# Side-chain swaps in a minibinder for an ArsR-family regulator

The starting design is a helical minibinder of 94 residues. Its target is an ArsR-family transcriptional regulator from Halobacteria.

Target sequence: MSASDAEAVNDDPSIDRWERVRDLPPSAKLVAKVLEYEETLSQSELAEETLLPPRTVRYALTRLEEADAVESRFSFTDARKRLYTLAL

Starting binder: SNMMEQKAADLFDKLLKILSKLDADEGPSIMIAIIDTVMNTLDEIEAAEGVDYSEYSNKLMSIKVKSEKGEIGNEELKEQAVKTLKAIIKKLRQ

Every structure and every change in binding described here is calculated, and none is measured.

The binder meets the target with its first two helices and the loop between them. On helix 1, Leu11, Phe12 and Leu15 gather around the target's Leu51, while Lys14 forms a salt bridge with Glu49. Further along, Ile18 rests against the target's Val34 and Tyr37, and Lys21 also touches Tyr37. In the binder's loop, Leu22 and Glu26 both meet the target's Lys33.

On helix 2, Ser29, Ile30, Ala33 and Ile34 cover the target's Pro26, Lys29 and Leu30, and Thr37 hydrogen-bonds to the target's backbone at Thr50 and Leu51.

Each variant makes one swap in the baseline, the best design up to that point, and is compared with it.

## E26T

Problem: The binder's loop residue Glu26 forms a salt bridge with the target's Lys33. What happens with a short, neutral threonine here?

Solution: Predicted binding is greatly reduced, and the variant cannot be placed reliably on the target. Threonine has neither the charge nor the reach of glutamate, and its branching near the backbone may also disturb the loop. The starting design remains the baseline.

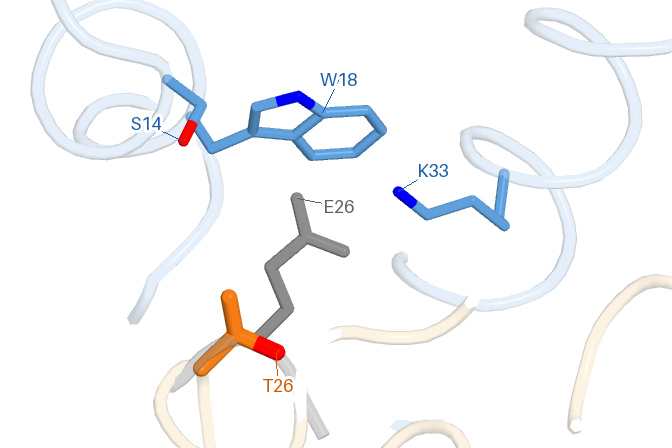
E26T laid onto the earlier design's pose, with the old side chain in gray, the new one in orange, and the target's Ser14, Trp18 and Lys33 in blue. In every panel, a dashed line is a polar contact in that particular model; the text follows the consensus of the predictions, so the two can differ.

## L11A

Problem: Leu11, on the binder's helix 1, lies against the target's Leu51. How does the design respond when it shrinks to alanine?

Solution: Predicted binding is improved, and L11A joins the baseline. Ala11 still touches Leu51, so a methyl group is enough for this contact. The smaller side chain may let the helix settle more comfortably, and alanine itself favors helices.

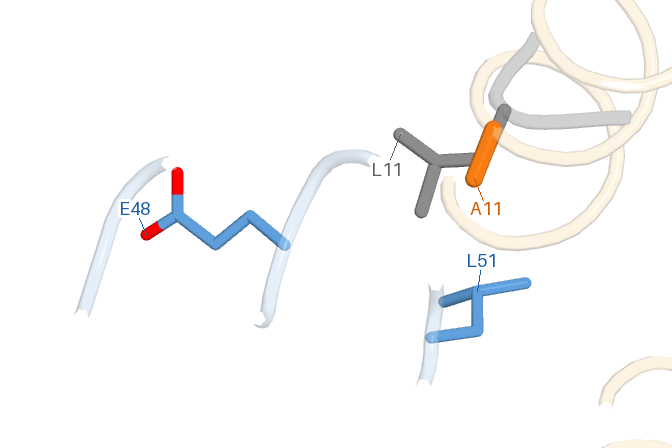
L11A beside the target's Glu48 and Leu51.

## T37L

Problem: Thr37, on the binder's helix 2, touches the target's Leu51 and hydrogen-bonds to the backbone of Thr50 and Leu51. What does leucine do in its place?

Solution: The swap reduces predicted binding and is dropped. Leu37 touches the target's Leu52 instead, without the hydrogen bonds. The binder's Leu15 gains contact with Thr50, while its Ala33 loses Leu30. The extra hydrophobic surface probably cannot repay the loss of a hydroxyl that pairs with the target's backbone.

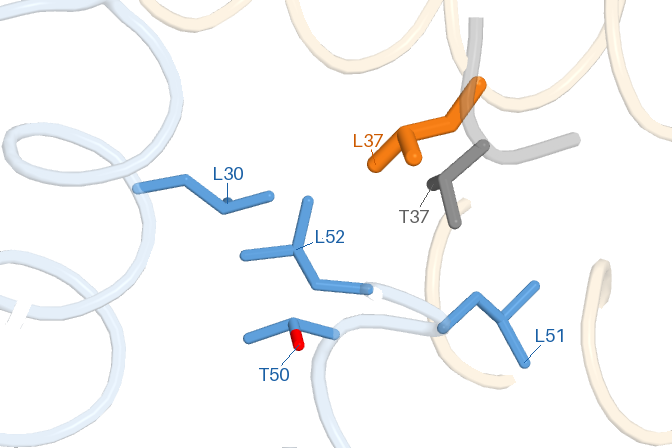
T37L with the target's Leu30, Thr50, Leu51 and Leu52.

## A33V

Problem: The binder's Ala33, on helix 2, touches the target's Pro26 and Leu30. What follows from enlarging it to valine?

Solution: With valine, predicted binding is improved, so the baseline now carries L11A and A33V. Val33 touches Pro26 but not Leu30, which the binder's Ile18 now reaches. The binder's Ser29 loses a hydrogen bond to the target's Lys29. Valine may cover the nonpolar proline ring better, although these mixed changes give no single clear cause.

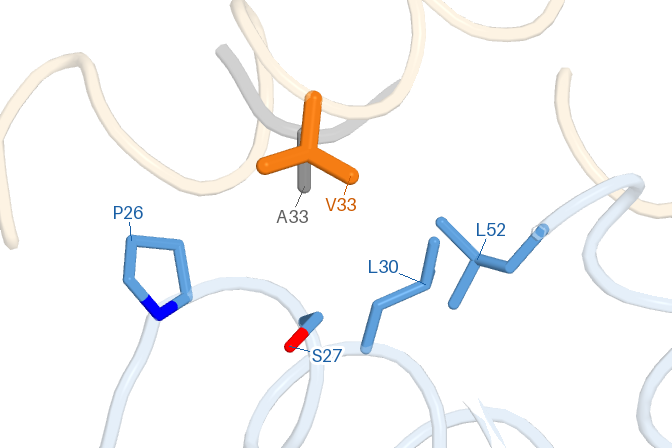
A33V with the target's Pro26, Ser27, Leu30 and Leu52.

## S29K

Problem: Ser29, on the binder's helix 2, sits against the target's Pro26. How does a long, positively charged lysine compare?

Solution: Predicted binding is sharply reduced, and serine stays. The new lysine still touches Pro26, so the contacts do not explain the drop. One possibility is repulsion from the target's own Lys29 nearby.

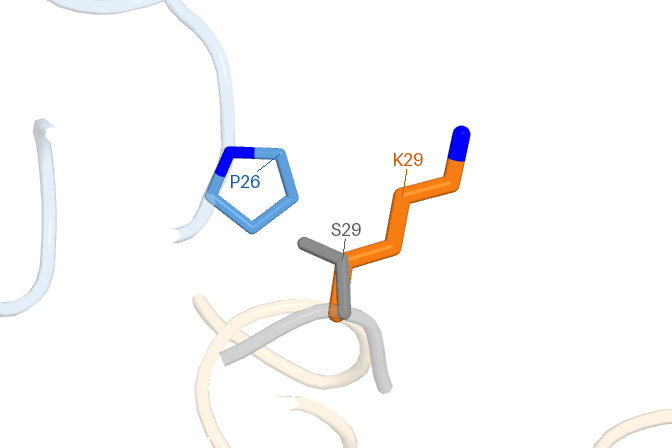
S29K next to the target's Pro26.

## L22N

Problem: In the baseline, the binder's loop residue Leu22 only grazes the target's Lys33. What is the effect of a polar asparagine?

Solution: Predicted binding is reduced, and the baseline keeps leucine. Asn22 makes no lasting contact with the target, and the binder's Leu15 loses Leu51. That distant change suggests that Leu22 helps position the binder's helices, beyond its own light contact.

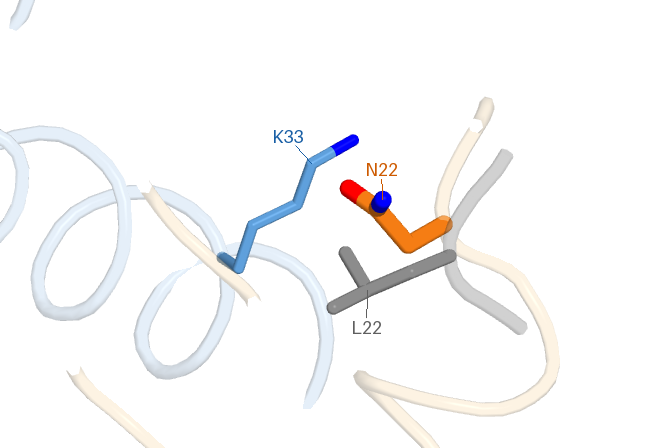
L22N near the target's Lys33.

## T37W

Problem: The binder's Thr37 rests against the target's Leu51 in the current baseline. How does tryptophan fare there?

Solution: Predicted binding is greatly reduced, with no dependable arrangement of the complex, and the swap is discarded. The indole is probably too large for a spot so close to the target's backbone. Together with T37L, this suggests a need for a small side chain, preferably with a hydroxyl.

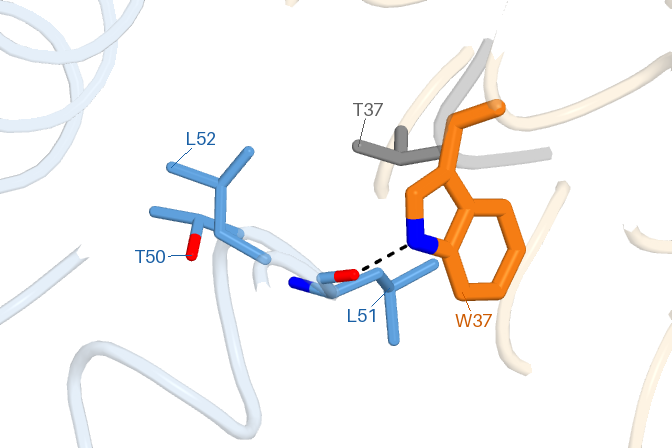
T37W with the target's Thr50, Leu51 and Leu52.

## L22F

Problem: The binder's Leu22 makes only light contact with the target's Lys33. What changes with an aromatic phenylalanine?

Solution: Phenylalanine greatly reduces predicted binding, so it is not kept. Phe22 lies more fully against Lys33, but the binder's Ile18 loses the target's Leu30. The rigid ring may displace its neighbors. As with asparagine, a contact elsewhere suffers, so both leucine's shape and its hydrophobicity seem to matter.

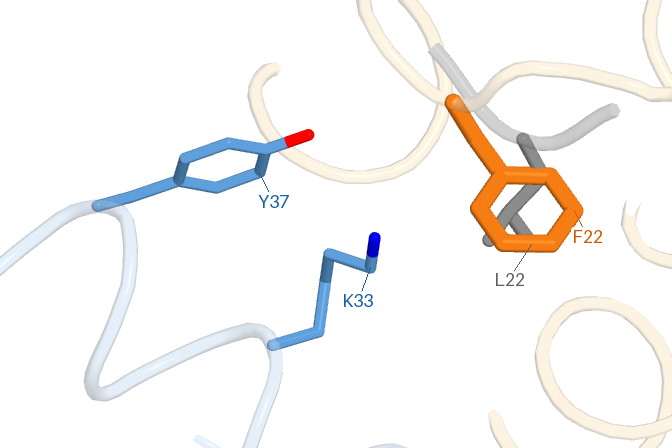
L22F with the target's Lys33 and Tyr37.

## K17E

Problem: In the baseline, Lys17 on the binder's helix 1 touches the target's Tyr37. What does reversing its charge do?

Solution: Predicted binding is reduced, and Lys17 stays. Glu17 has no persistent contact with the target. Lysine's longer hydrocarbon stem can lie along an aromatic ring, whereas glutamate probably falls short and brings negative charge toward an acid-rich target.

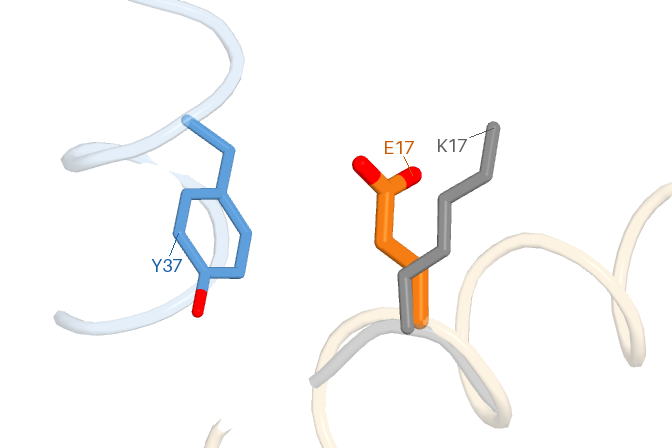
K17E near the target's Tyr37.

## I30Q

Problem: Ile30, on the binder's helix 2, nestles against the target's Lys29 and Leu30. What is the result of a swap to glutamine?

Solution: Predicted binding is heavily reduced, and the model finds no trustworthy placement for the binder. Isoleucine suits the nonpolar surface offered by a leucine and a lysine stem. Glutamine would likely bury a polar amide there without good partners. The baseline keeps Ile30.

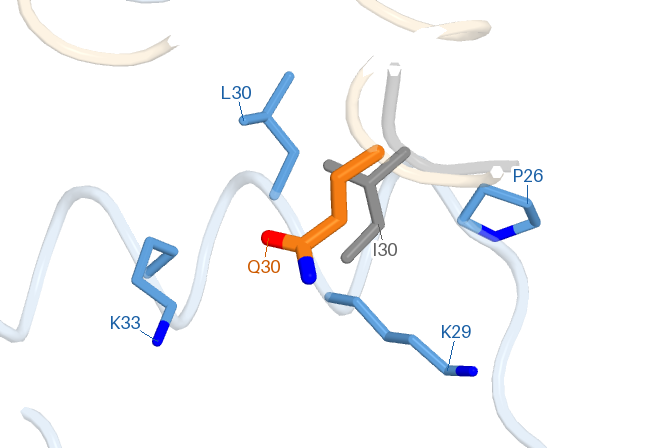
I30Q with the target's Pro26, Lys29, Leu30 and Lys33.

## E26R

Problem: In the current baseline, the binder's Glu26 just brushes the target's Lys33. How does arginine behave here?

Solution: Predicted binding is reduced, so the baseline stands. Arg26 forms a salt bridge with the target's Asp16, and the binder's Val33 gains contact with Leu30. Positive charge near the target's Lys33 may offset these gains. Arginine costs less than threonine did, perhaps because it reaches another partner.

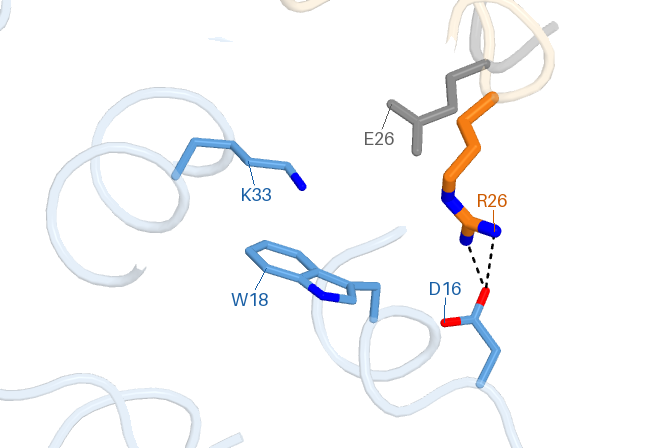
E26R with the target's Asp16, Trp18 and Lys33.

## A11E

Problem: The binder's Ala11 touches the target's Leu51. What happens when it becomes glutamate?

Solution: Glutamate reduces predicted binding, and alanine is retained. Glu11 still touches Leu51, and the binder's Val33 picks up Leu30. The likely cost is a larger, charged side chain beside a hydrophobic residue and close to the target's acidic Glu48.

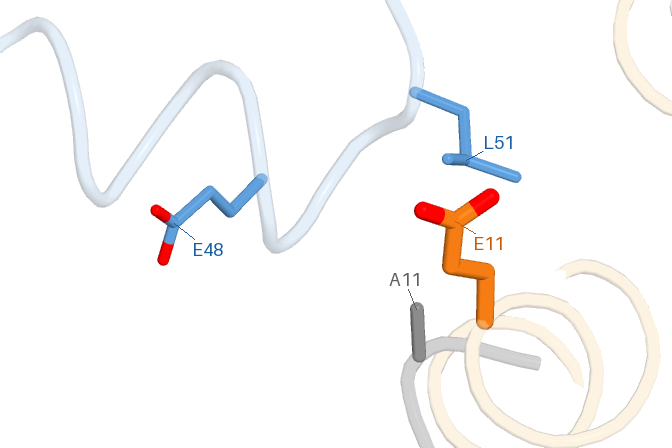
A11E beside the target's Glu48 and Leu51.

## E26D

Problem: The binder's Glu26 is in marginal contact with the target's Lys33. How does aspartate, with the same charge on a shorter chain, compare?

Solution: Predicted binding is reduced, even though Asp26 forms a salt bridge with Lys33. The contacts do not account for this, though the shorter reach might strain the loop. Glutamate stays, having outperformed threonine, arginine and aspartate, so charge alone seems not to decide this position.

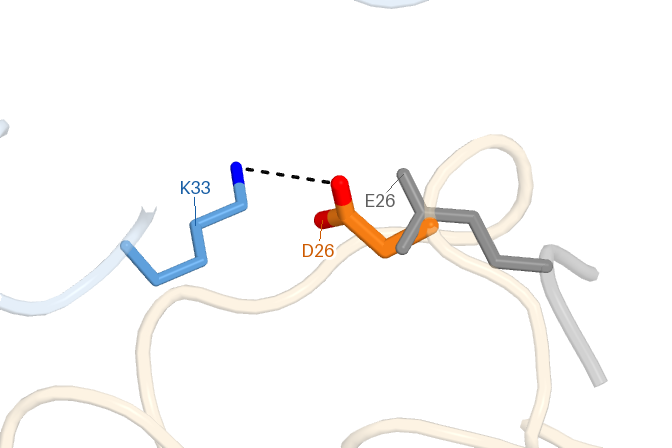
E26D next to the target's Lys33.

## A11F

Problem: Ala11 presents a methyl group from the binder to the target's Leu51. What does a phenyl ring do there?

Solution: Predicted binding is greatly reduced, and the binder's position becomes uncertain. Phenylalanine probably crowds the target around Leu51. Alanine stays, and its lead over leucine, glutamate and phenylalanine points to limited room.

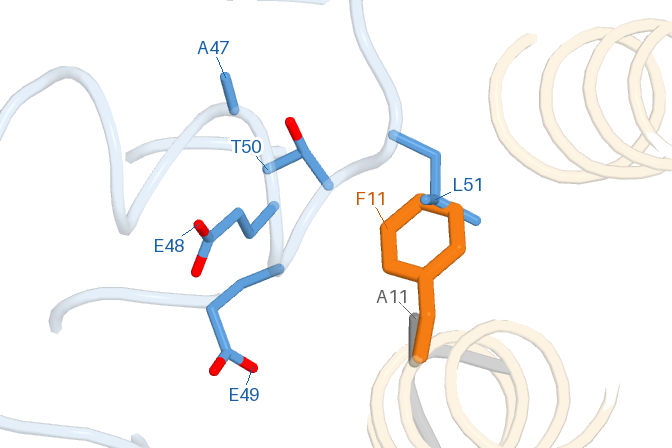
A11F laid onto the earlier design's pose, with the target's Ala47, Glu48, Glu49, Thr50 and Leu51.

## L15K

Problem: Leu15, on the binder's helix 1, contacts the target's Thr50 and Leu51. What comes of replacing it with lysine?

Solution: The swap severely reduces predicted binding and leaves no convincing model of the complex. This position lies within the hydrophobic part of the interface, where a charged amine would probably be stripped of water without finding a partner. Leu15 stays.

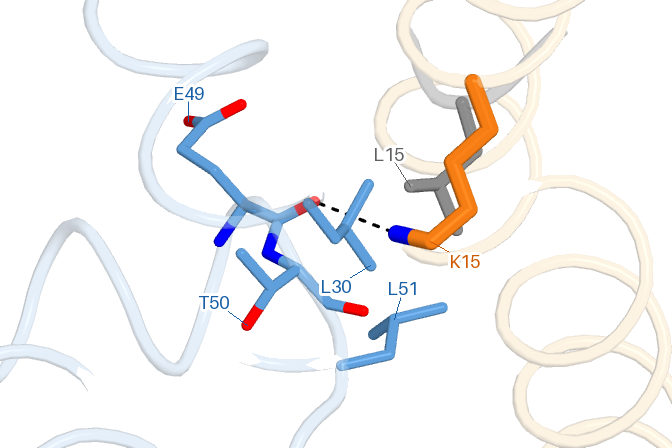
L15K with the target's Leu30, Glu49, Thr50 and Leu51.

## L92A

Problem: Leu92, on the binder's helix 4, has no regular contact with the target. What does trimming it to alanine do?

Solution: Predicted binding is improved, and L92A joins L11A and A33V in the baseline. Ala92 also stays clear of the target, so the contacts offer no explanation. An indirect effect on how the binder's helices fit together is possible.

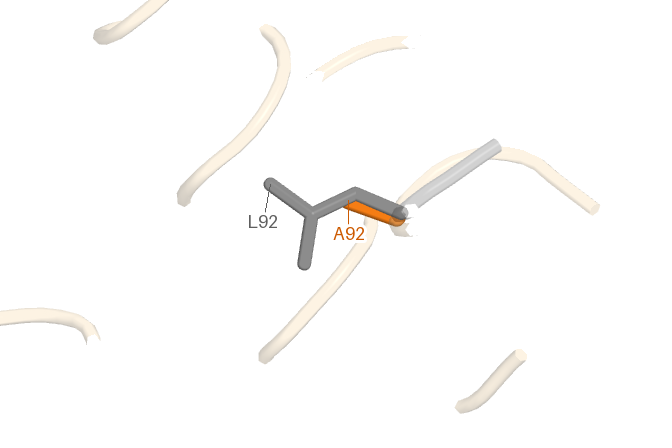
L92A, with no target residue close enough to be drawn.

## A11F alongside L92A

Problem: In the new baseline, the binder's Ala11 still touches the target's Leu51. How does phenylalanine fare in this background?

Solution: Predicted binding is again greatly reduced, with no reliable placement on the target. The distant L92A swap evidently does not relieve the suspected crowding, and Ala11 remains.

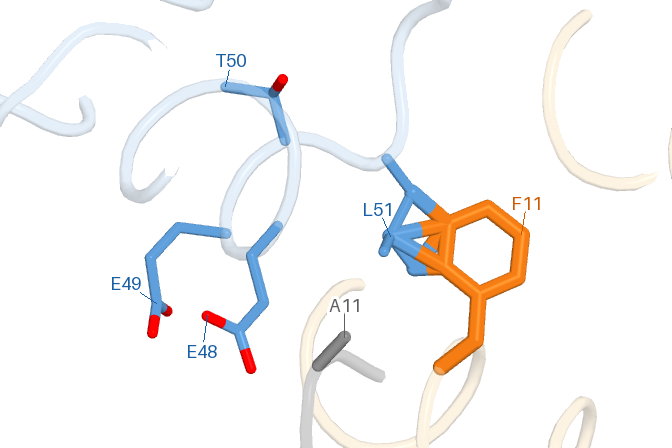
A11F with the target's Glu48, Glu49, Thr50 and Leu51.

## N74D

Problem: Asn74, on the binder's helix 4, makes no consistent contact with the target. What is the effect of a negatively charged aspartate?

Solution: Predicted binding is essentially unchanged, and the swap is not carried forward. Asp74 likewise stays away from the target. A side chain of nearly the same shape outside the interface probably has little to disturb.

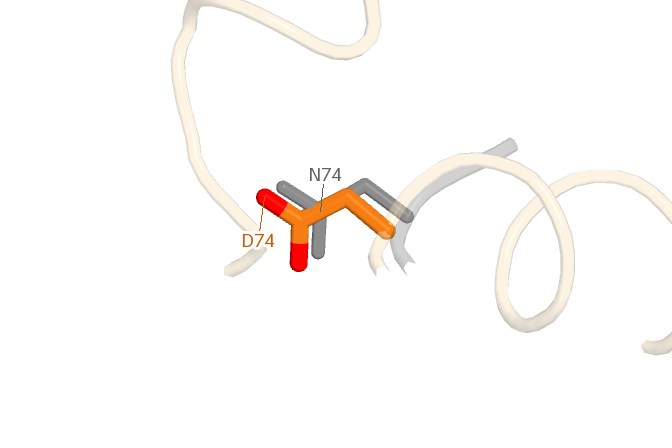
N74D, with no target residue near enough to appear.

## The resulting design

The best design carries L11A, A33V and L92A. Its predicted binding is greatly improved over the start, and its interface is modelled with confidence.

Final binder: SNMMEQKAADAFDKLLKILSKLDADEGPSIMIVIIDTVMNTLDEIEAAEGVDYSEYSNKLMSIKVKSEKGEIGNEELKEQAVKTLKAIIKKARQ

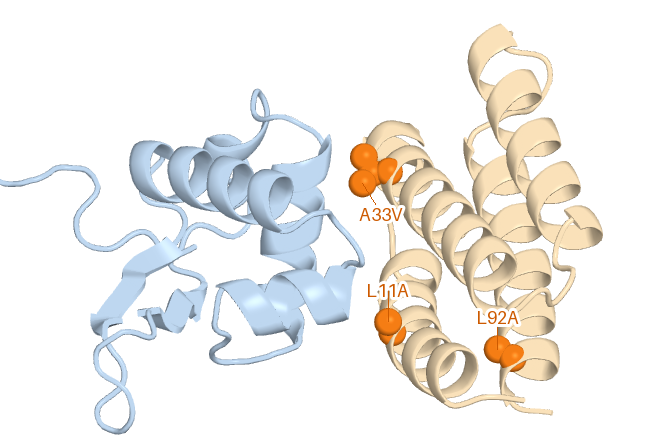
The whole final complex, with the target in pale blue, the binder in pale orange, and the side chains that differ from the start as orange spheres.

## What this target wants from a binder

The predictions favor hydrophobic cover over the target's Leu30 and Leu51. The binder's Leu15 bridges the two, Ile18, Ile30 and Ile34 meet Leu30, and Ala11, Phe12, Thr37 and Thr41 surround Leu51. Positions 15 and 30 appear to need nonpolar side chains, while Phe12, Ile18, Ile34 and Thr41 were never varied.

Size matters as well. The favored binder residues are a small alanine at 11, valine at 33 against the target's Pro26, and leucine at 22 beside its Lys33. At 37, threonine is preferred, probably because it is compact and can hydrogen-bond to the target's backbone.

Around this core, the predictions favor the binder's Glu26 near the target's Lys33, Lys17 near Tyr37, and Ser29 by Pro26. The binder's Lys14 also pairs with the target's Glu49 in the final model, though its value is untested. Away from the interface, Ala92 is favored for reasons that remain unclear.

The swaps to avoid, according to the predictions, are aromatic rings at binder positions 11, 22 and 37, lysine at 15 or 29, glutamate at 11 or 17, and polar amides at 22 or 30. A new salt bridge or a closer contact does not by itself improve predicted binding.